# Interface edits in a minibinder against a flavin reductase-like protein

The target was a flavin reductase-like domain-containing protein from Chloroflexota, possibly represented by a single domain. Its site was a largely hydrophobic surface of strands and an adjoining loop.

Target sequence: MKKVKNLDDQLTLRECWGRFTTGVSIITTRLDNKKIHGMTANGILSVSLNPPIVLVSIGIERNTHDFIKKKKSFGISVLNSSQKEIAEYFSKDNILGENFFDYKEMPLGELVICKSIAQFECNLFKEIKIFDHTLFLATIDNFDFSEGDPLIWLDSKYKKI

Starting binder, 65 residues: SSFFDENFSDPEKALITSFMKEQGYSEEEFKGFSKEEFLKAFDKAAENGDTDTAFVVLILIVLSQ

A model of the two together, with the target as the first chain:
């Protein structure tokens, strides 16, 4: 059994978390007509179907954090197994998503990633700050989905089913 | 006006309402609850094993007030 006491224990804890397989999503918020700000994320949790509520955990040091706080709306795109390049692009700090990828406009005006296997258009109603992260609680106002294999995150690597 | 009316957005009210009705409270009962009365109701639900993600989030929402 390991307790977290120092930096080496934190690195081992990160490896332990690596065993927890997740999908890969892009959180986006629209800056203007053609521009988004986005980040690759896996800290996404369904809270309730009725009312339709999602939780997203975002580090306070990420620029997308501050854009979501200001905009109060965002999109979530669950990536398919062929979209690793998109995940790698948005995993970098301070990334603006110009016309590099194809975006789909959701009914309330947010942009999501084309050909992803699920899309959510979300409106923020609550923020709960926990240490170095904010838990953003949002309504899911619009969604869509399609058939396809998900992009997988396991052992700190992108994988396919 | 009440703690419920003054402290929660419409989505938060909907989540609280859905949960409290499932626990057997009427709207007239819980809409008059103080923060402490909500927390006691949550303690009772937790003792009964009625815990899930939505319940945990609801506790956080009420505690943040």
């Amino acid at each position: 059994m390991k307790k977290v006491k120092n930096l080496d224990d934190q690195l081992t804890l990160r490896e332990c978390w690596g065993r927890f397989t997740t999908g890969v999503s892009i959180i986006t918020t629209r800056l203007d007509n053609k521009k988004i700000h986005g980040m690759t994320a896996n800290g996404i949790l369904s809270v309730s179907l009725n009312p339709p509520i999602v939780l997203v955990s975002i580090g306070i040091e990420r620029n997308t954090h501050d854009f979501i706080k200001k905009k109060k709306s965002f999109g979530i795109s669950v990536l398919n197994s062929s979209q690793k390049e998109i995940a790698e692009y948005f995993s970098k700090d301070n990334i603006l998503g110009e016309n590099f990828f194809d975006y789909k406009e959701m009914p309330l005006g947010e942009l999501v990633i084309c050909k992803s296997i699920a899309q959510f258009e979300c409106n923020l109603f609550k923020e709960i700050k926990i240490f170095d992260h904010t838990l953003f609680l949002a309504t899911i106002d619009n969604f869509d989905f399609s058939e396809g294999d998900p992009l997988i995150w396991l052992d700190s690597k992108y994988k396919k089913i | 006006s009440s703690f419920f009316d003054e402290n929660f957005s419409d989505p938060e009210k909907a989540l609280i309402t859905s949960f409290m009705k499932e626990q057997g409270y009427s709207e007239e009962e819980f809409k008059g609850f103080s923060k402490e009365e909500f927390l006691k109701a949550f303690d009772k639900a937790a003792e009964n094993g009625d815990t899930d993600t939505a319940f945990v989030v609801l506790i956080l929402i009420v505690l943040s007030q």

All structures and outcomes were computed by structure prediction, and none was confirmed experimentally.

In the starting binder, helix 1 rested against target P51, I53, F125 and T139, while helix 4 covered target L45, V47 and L137. Both helices made polar contact with target K126. Each design was built from, and compared with, the best so far, called the incumbent. All edits refer to binder residues.

## P11W+E12W+L15M+I61K

P11W+E12W+L15M+I61K came out far behind in the prediction. The design could not be placed reliably on the target. Binder P11 had lain against target F125 and T139, L15 against P51 and I53, and I61 against L137, while E12 had touched F125 and formed a salt bridge with K126. Added bulk, the lost acid and a lysine facing hydrophobic surface were all plausible causes.

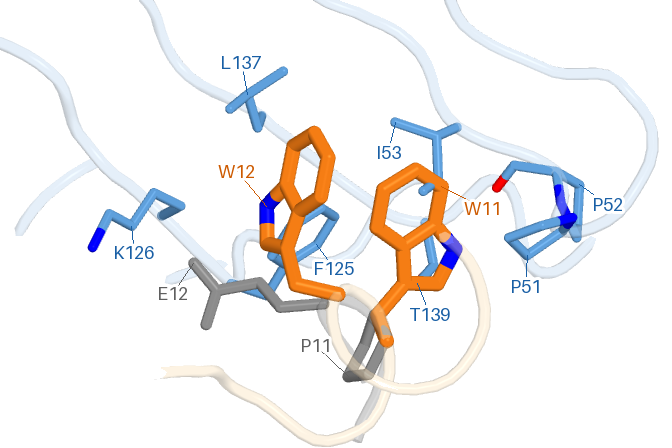
E12W and P11W, laid onto the earlier pose near target F125, K126 and T139, with old side chains gray, new ones orange and target residues blue. Dashes in these pictures mark polar contacts in a single prediction; some don't hold up in repeat predictions, and the text doesn't count them.

## E12V+A54L

E12V+A54L was far inferior by the score, and its binding position was uncertain. Valine could not maintain the salt bridge to target K126. Leucine also enlarged the small helix 4 side chain resting on target V47, though the two effects could not be separated.

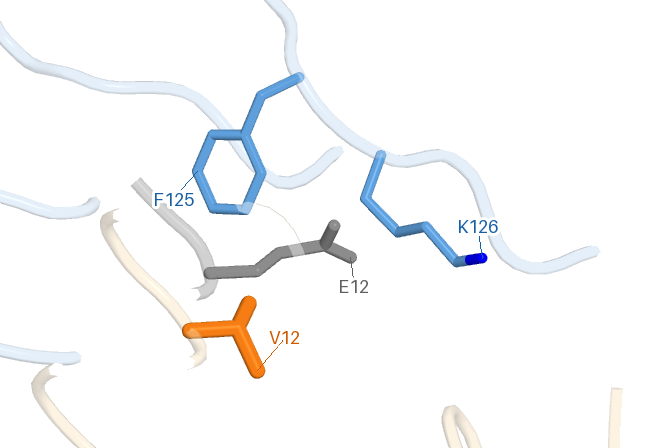
E12V beside target F125 and K126.

## E12W+T53D+V57A+L60M

E12W+T53D+V57A+L60M was expected to be a much weaker binder. No dependable complex emerged. Besides removing the salt bridge, the edits put a charge where binder T53 had met target L45 and shortened V57, which had covered target V47 and L137. Both changes probably suited this nonpolar surface poorly. Binder L60 had only grazed target I128.

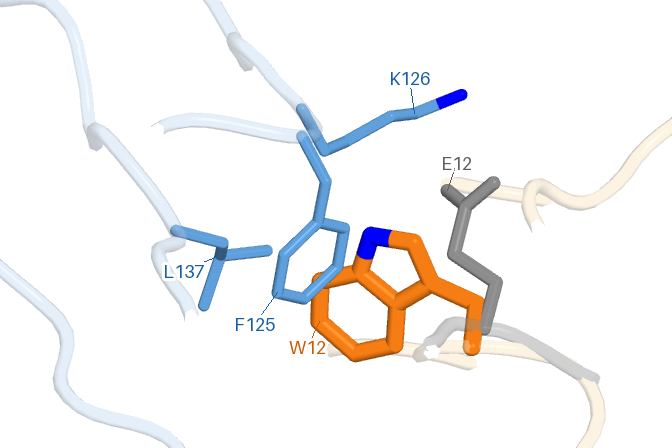
E12W, laid onto the earlier pose, near target F125, K126 and L137.

## E12D+A14M+L15M+Q65V

The prediction put E12D+A14M+L15M+Q65V far behind, with no well-defined placement. Aspartate kept the negative charge but may have been too short to reach target K126. The methionines replaced binder A14 and L15, both seated against target P51, and could have disturbed that fit. Terminal Q65 had hardly reached K126.

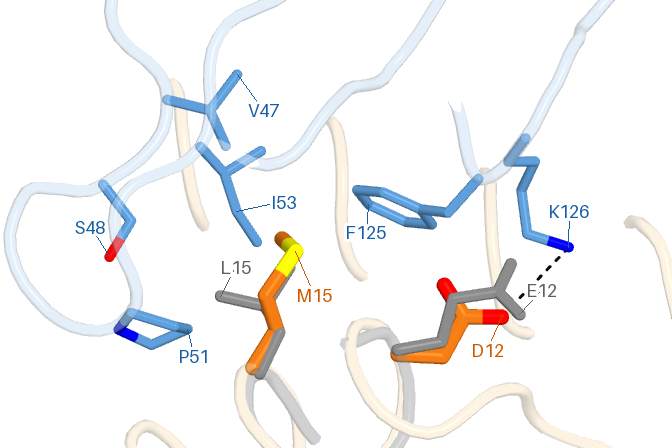
L15M and E12D near target P51, I53, F125 and K126.

## D50V+S64T

D50V+S64T came out ahead in the prediction and became the incumbent. Binder loop position 50 made no persistent target contact before or after. In helix 4, T64 retained the hydrogen bond that serine had made to target K126, as expected from their shared hydroxyl group. These contacts did not explain the gain.

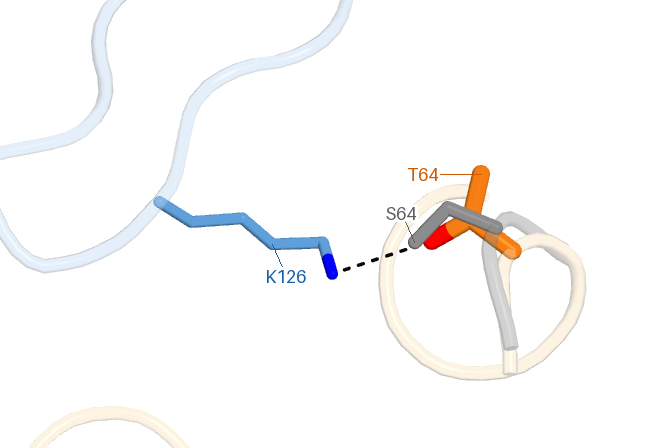
S64T beside target K126.

## E12F+T53Y

By the score, E12F+T53Y was far inferior to the new incumbent, and its docking was unresolved. Phenylalanine might have suited target F125 but could not pair with the charge of K126. Tyrosine may also have been too large for the place that binder T53 occupied against target L45 and V47.

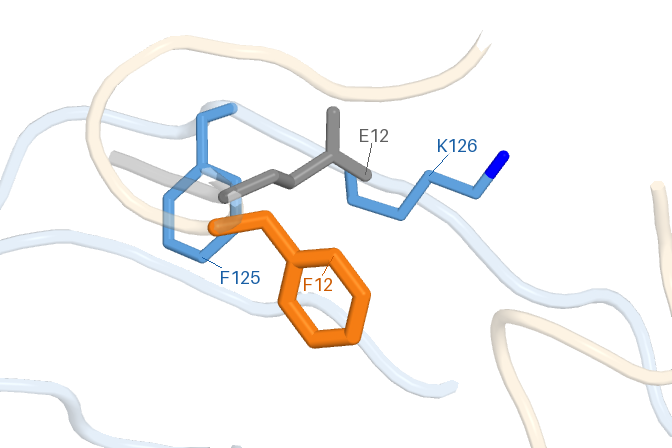
E12F beside target F125 and K126.

## S18T+I61Y

S18T+I61Y was predicted to bind much more weakly. In helix 1, T18 brushed target N50 and P51 just as serine had. Binder I61 had lain against target K126 and L137, whereas Y61 found no stable contact, and binder A54 lost its contact with target V47. This suggested that the aromatic ring fitted poorly and displaced helix 4.

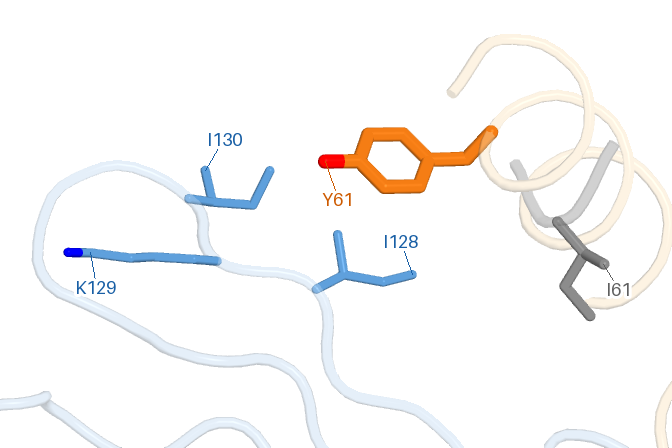
I61Y near target I128, K129 and I130, with the old binder laid onto the new pose.

## T53N+A54K

T53N+A54K was superior by the score, and both edits were carried forward. Binder N53 kept the contact with target L45 and gave up that with V47, but hydrogen-bonded to the backbone of target S46. Where alanine had simply rested on V47, K54 made a backbone-to-backbone hydrogen bond with it. Binder S18 also gained a bond to the backbone of target N50.

The gain probably came from pairing with exposed backbone groups, for which the asparagine amide is well suited. The K54 bond did not use the lysine side chain, so it gave no evidence that a positive charge was needed.

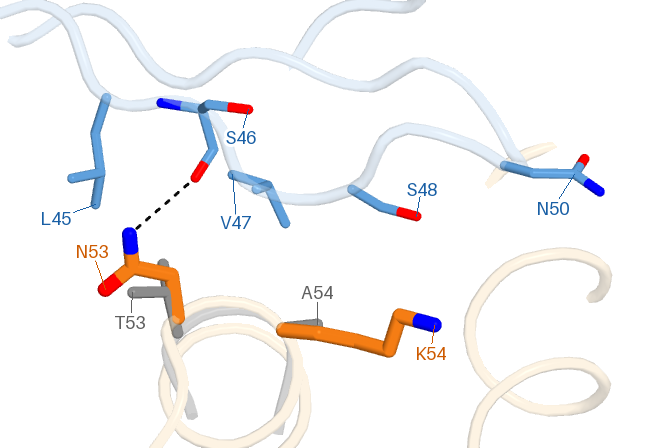
T53N and A54K along target L45, S46 and V47.

## P11V+E12Q+N53S+I61L

P11V+E12Q+N53S+I61L fell far behind in the prediction. Although the edits were chemically modest, no trustworthy pose remained. Glutamine removed the charge paired with target K126, and serine may have been too short to bond to target S46. The other edits reshaped nonpolar contacts with target F125, T139 and L137.

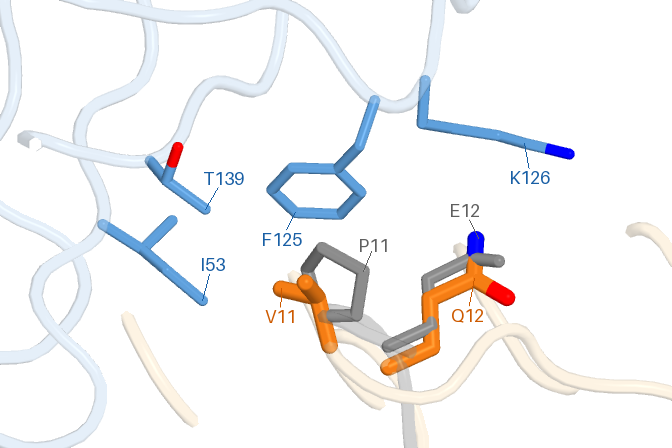
P11V and E12Q near target I53, F125, K126 and T139.

## S9A+P11N+E12K+V57A

Much weaker binding was expected for S9A+P11N+E12K+V57A, whose position on the target was indeterminate. Binder K12 would face the like charge of target K126. Asparagine brought a polar group to target F125 and T139, and alanine offered less cover for V47 and L137. Binder loop residue S9 had only skimmed F125 and probably mattered less.

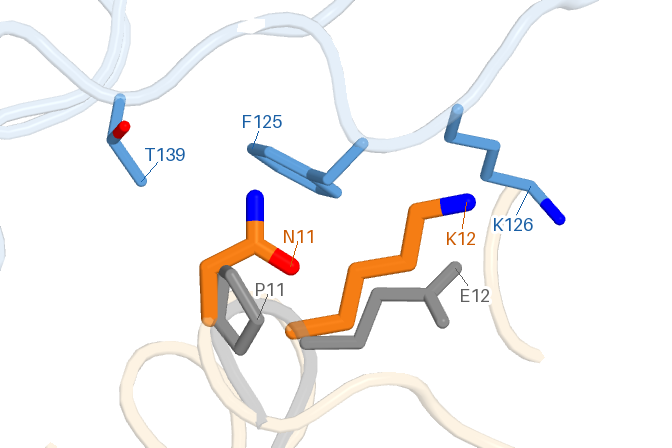
E12K and P11N, laid onto the earlier pose, near target F125, K126 and T139.

## N53T+I61L

N53T+I61L came out behind in the prediction. Restored binder T53 again touched target L45 and V47, but the hydrogen bond to S46 disappeared. Binder L61 kept contact with target K126 and lost L137. The bonds from binder K54 to V47 and from T64 to K126 also vanished. The result was consistent with a benefit from N53, although the altered branching at position 61 could also have contributed.

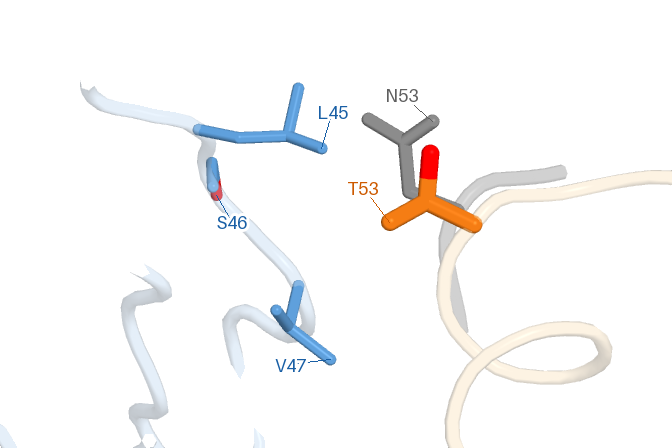
N53T beside target L45, S46 and V47.

## E12Q+K54R+L60V+Q65M

E12Q+K54R+L60V+Q65M proved far inferior by the score. Binder Q12 still lay against target F125 but formed no salt bridge. Binder I61 and T64 also lost their contacts with target K126, and M65 lacked the marginal one that glutamine had made. In contrast, R54 preserved the backbone bond to target V47, and V60 touched target I128 as leucine had. The losses converged on K126, implicating it as an anchor.

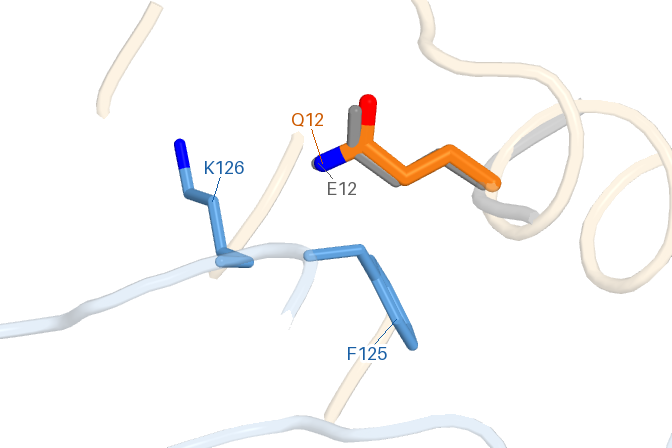
E12Q beside target F125 and K126.

## E12N+L60H

E12N+L60H was expected to bind much more weakly, and no reliable arrangement was found. Asparagine, shorter than glutamate and neutral, could not sustain the salt bridge with target K126. Histidine placed a polar ring where binder L60 had made hydrophobic contact with target I128. Either could have been responsible.

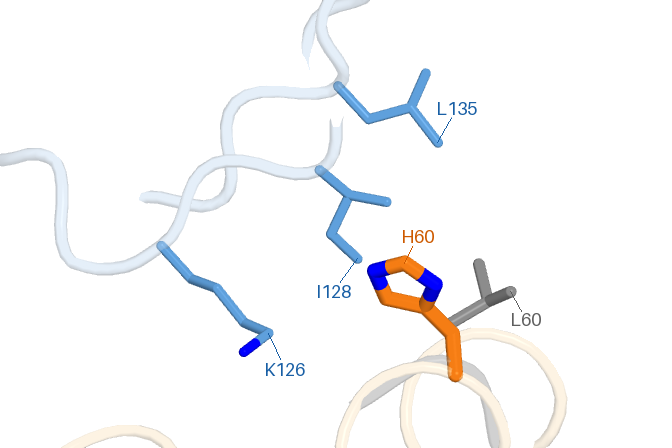
L60H, laid onto the earlier pose, near target K126, I128 and L135.

## F3Y+F4Y+S34T+D52S

The prediction placed F3Y+F4Y+S34T+D52S ahead, making it the incumbent. All four positions lay in binder loops and had no lasting target contact in either form. The edits added hydroxyl groups to two aromatic rings and a methyl group at position 34, and removed a charge just before helix 4. An indirect effect on binder conformation was possible, but the contacts offered no explanation.

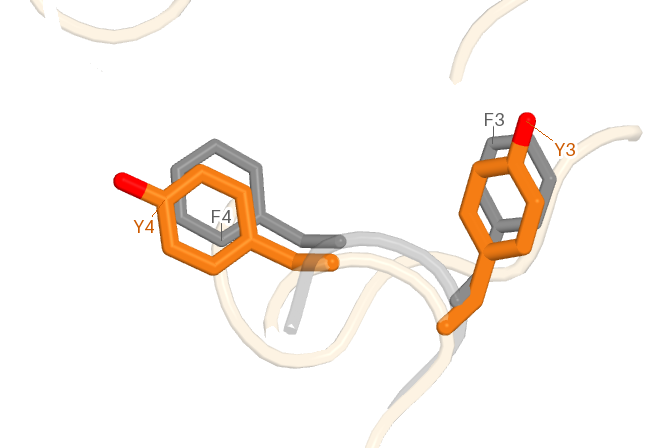
F3Y and F4Y, with no target residue close enough to be drawn.

## E47K+V56I

E47K+V56I was about level with the incumbent by the score and was not retained. Neither position engaged the target consistently, before or after. A charge reversal in helix 3 and a slightly larger hydrophobic residue in helix 4 thus appeared to be tolerated together.

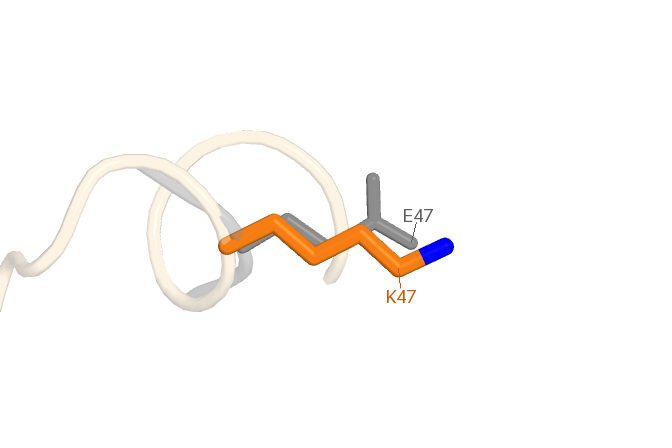
E47K, with no target residue near enough to be shown.

## P11V+S18A+V57N+Q65H

P11V+S18A+V57N+Q65H finished far behind in the prediction. The design could not be positioned with confidence, even with binder E12 intact. Alanine removed the hydroxyl available for bonding to target N50, asparagine put a polar group against target V47 and L137, and valine replaced the proline ring on target F125 and T139. These seemed likelier causes than the edit to peripheral Q65.

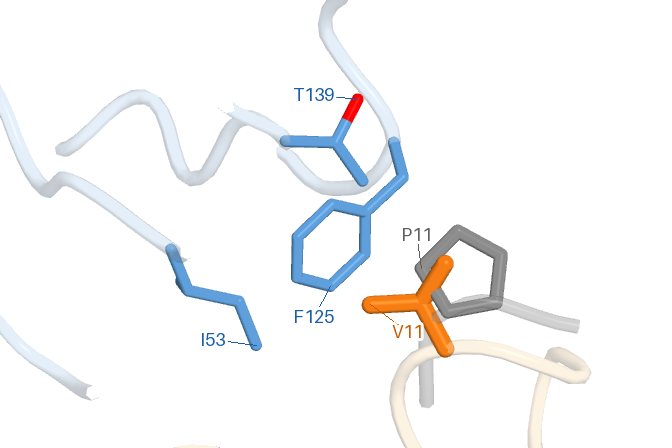
P11V near target I53, F125 and T139.

## P11H+E12D+A14Q+N53Y

P11H+E12D+A14Q+N53Y was expected to be a far weaker binder, and its placement was ambiguous. Histidine and glutamine introduced larger polar groups against target F125 and P51, respectively. Aspartate again shortened the acid facing target K126, and tyrosine replaced the residue bonded to target S46. No single cause could be isolated.

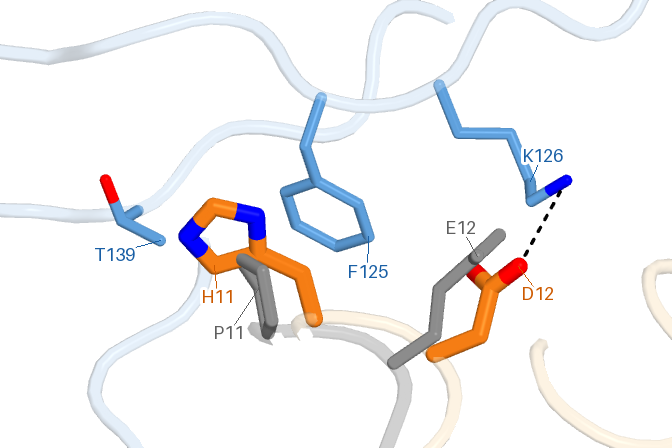
P11H and E12D near target F125, K126 and T139.

## The final design and what the target favors

The best design carried F3Y+F4Y+S34T+D50V+D52S+T53N+A54K+S64T. It was far superior to the start by the score, and its interface was predicted with confidence.

Final binder: SSYYDENFSDPEKALITSFMKEQGYSEEEFKGFTKEEFLKAFDKAAENGVTSNKFVVLILIVLTQ

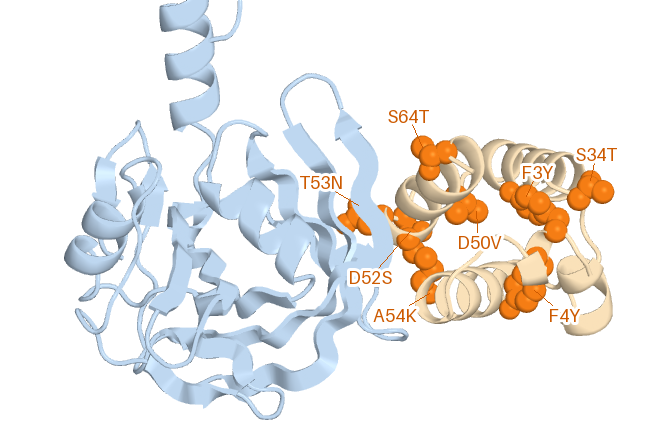
The final complex, with the target pale blue, the binder pale orange and side chains that differ from the start as orange spheres.

The predictions favored a compact nonpolar core: binder P11 against target F125 and T139, A14 and L15 against P51, L15 against I53, V57 against V47 and L137, and I61 against L137 and K126.

Around this core, they favored glutamate at binder position 12, touching target F125 and pairing with K126. Every design that replaced it, even with aspartate or glutamine, fell far behind, although each carried other edits. They also favored hydrogen bonds to the target backbone, from binder S18 to N50, N53 to S46, and the backbone of position 54 to V47. Lysine and arginine both supported that last bond.

Changes to avoid, as far as combined edits could show, were loss of the salt bridge, aromatic bulk at binder positions 11, 53 or 61, and smaller or polar residues at 57. The predictions were more accommodating away from the contact surface, particularly in the binder's loops.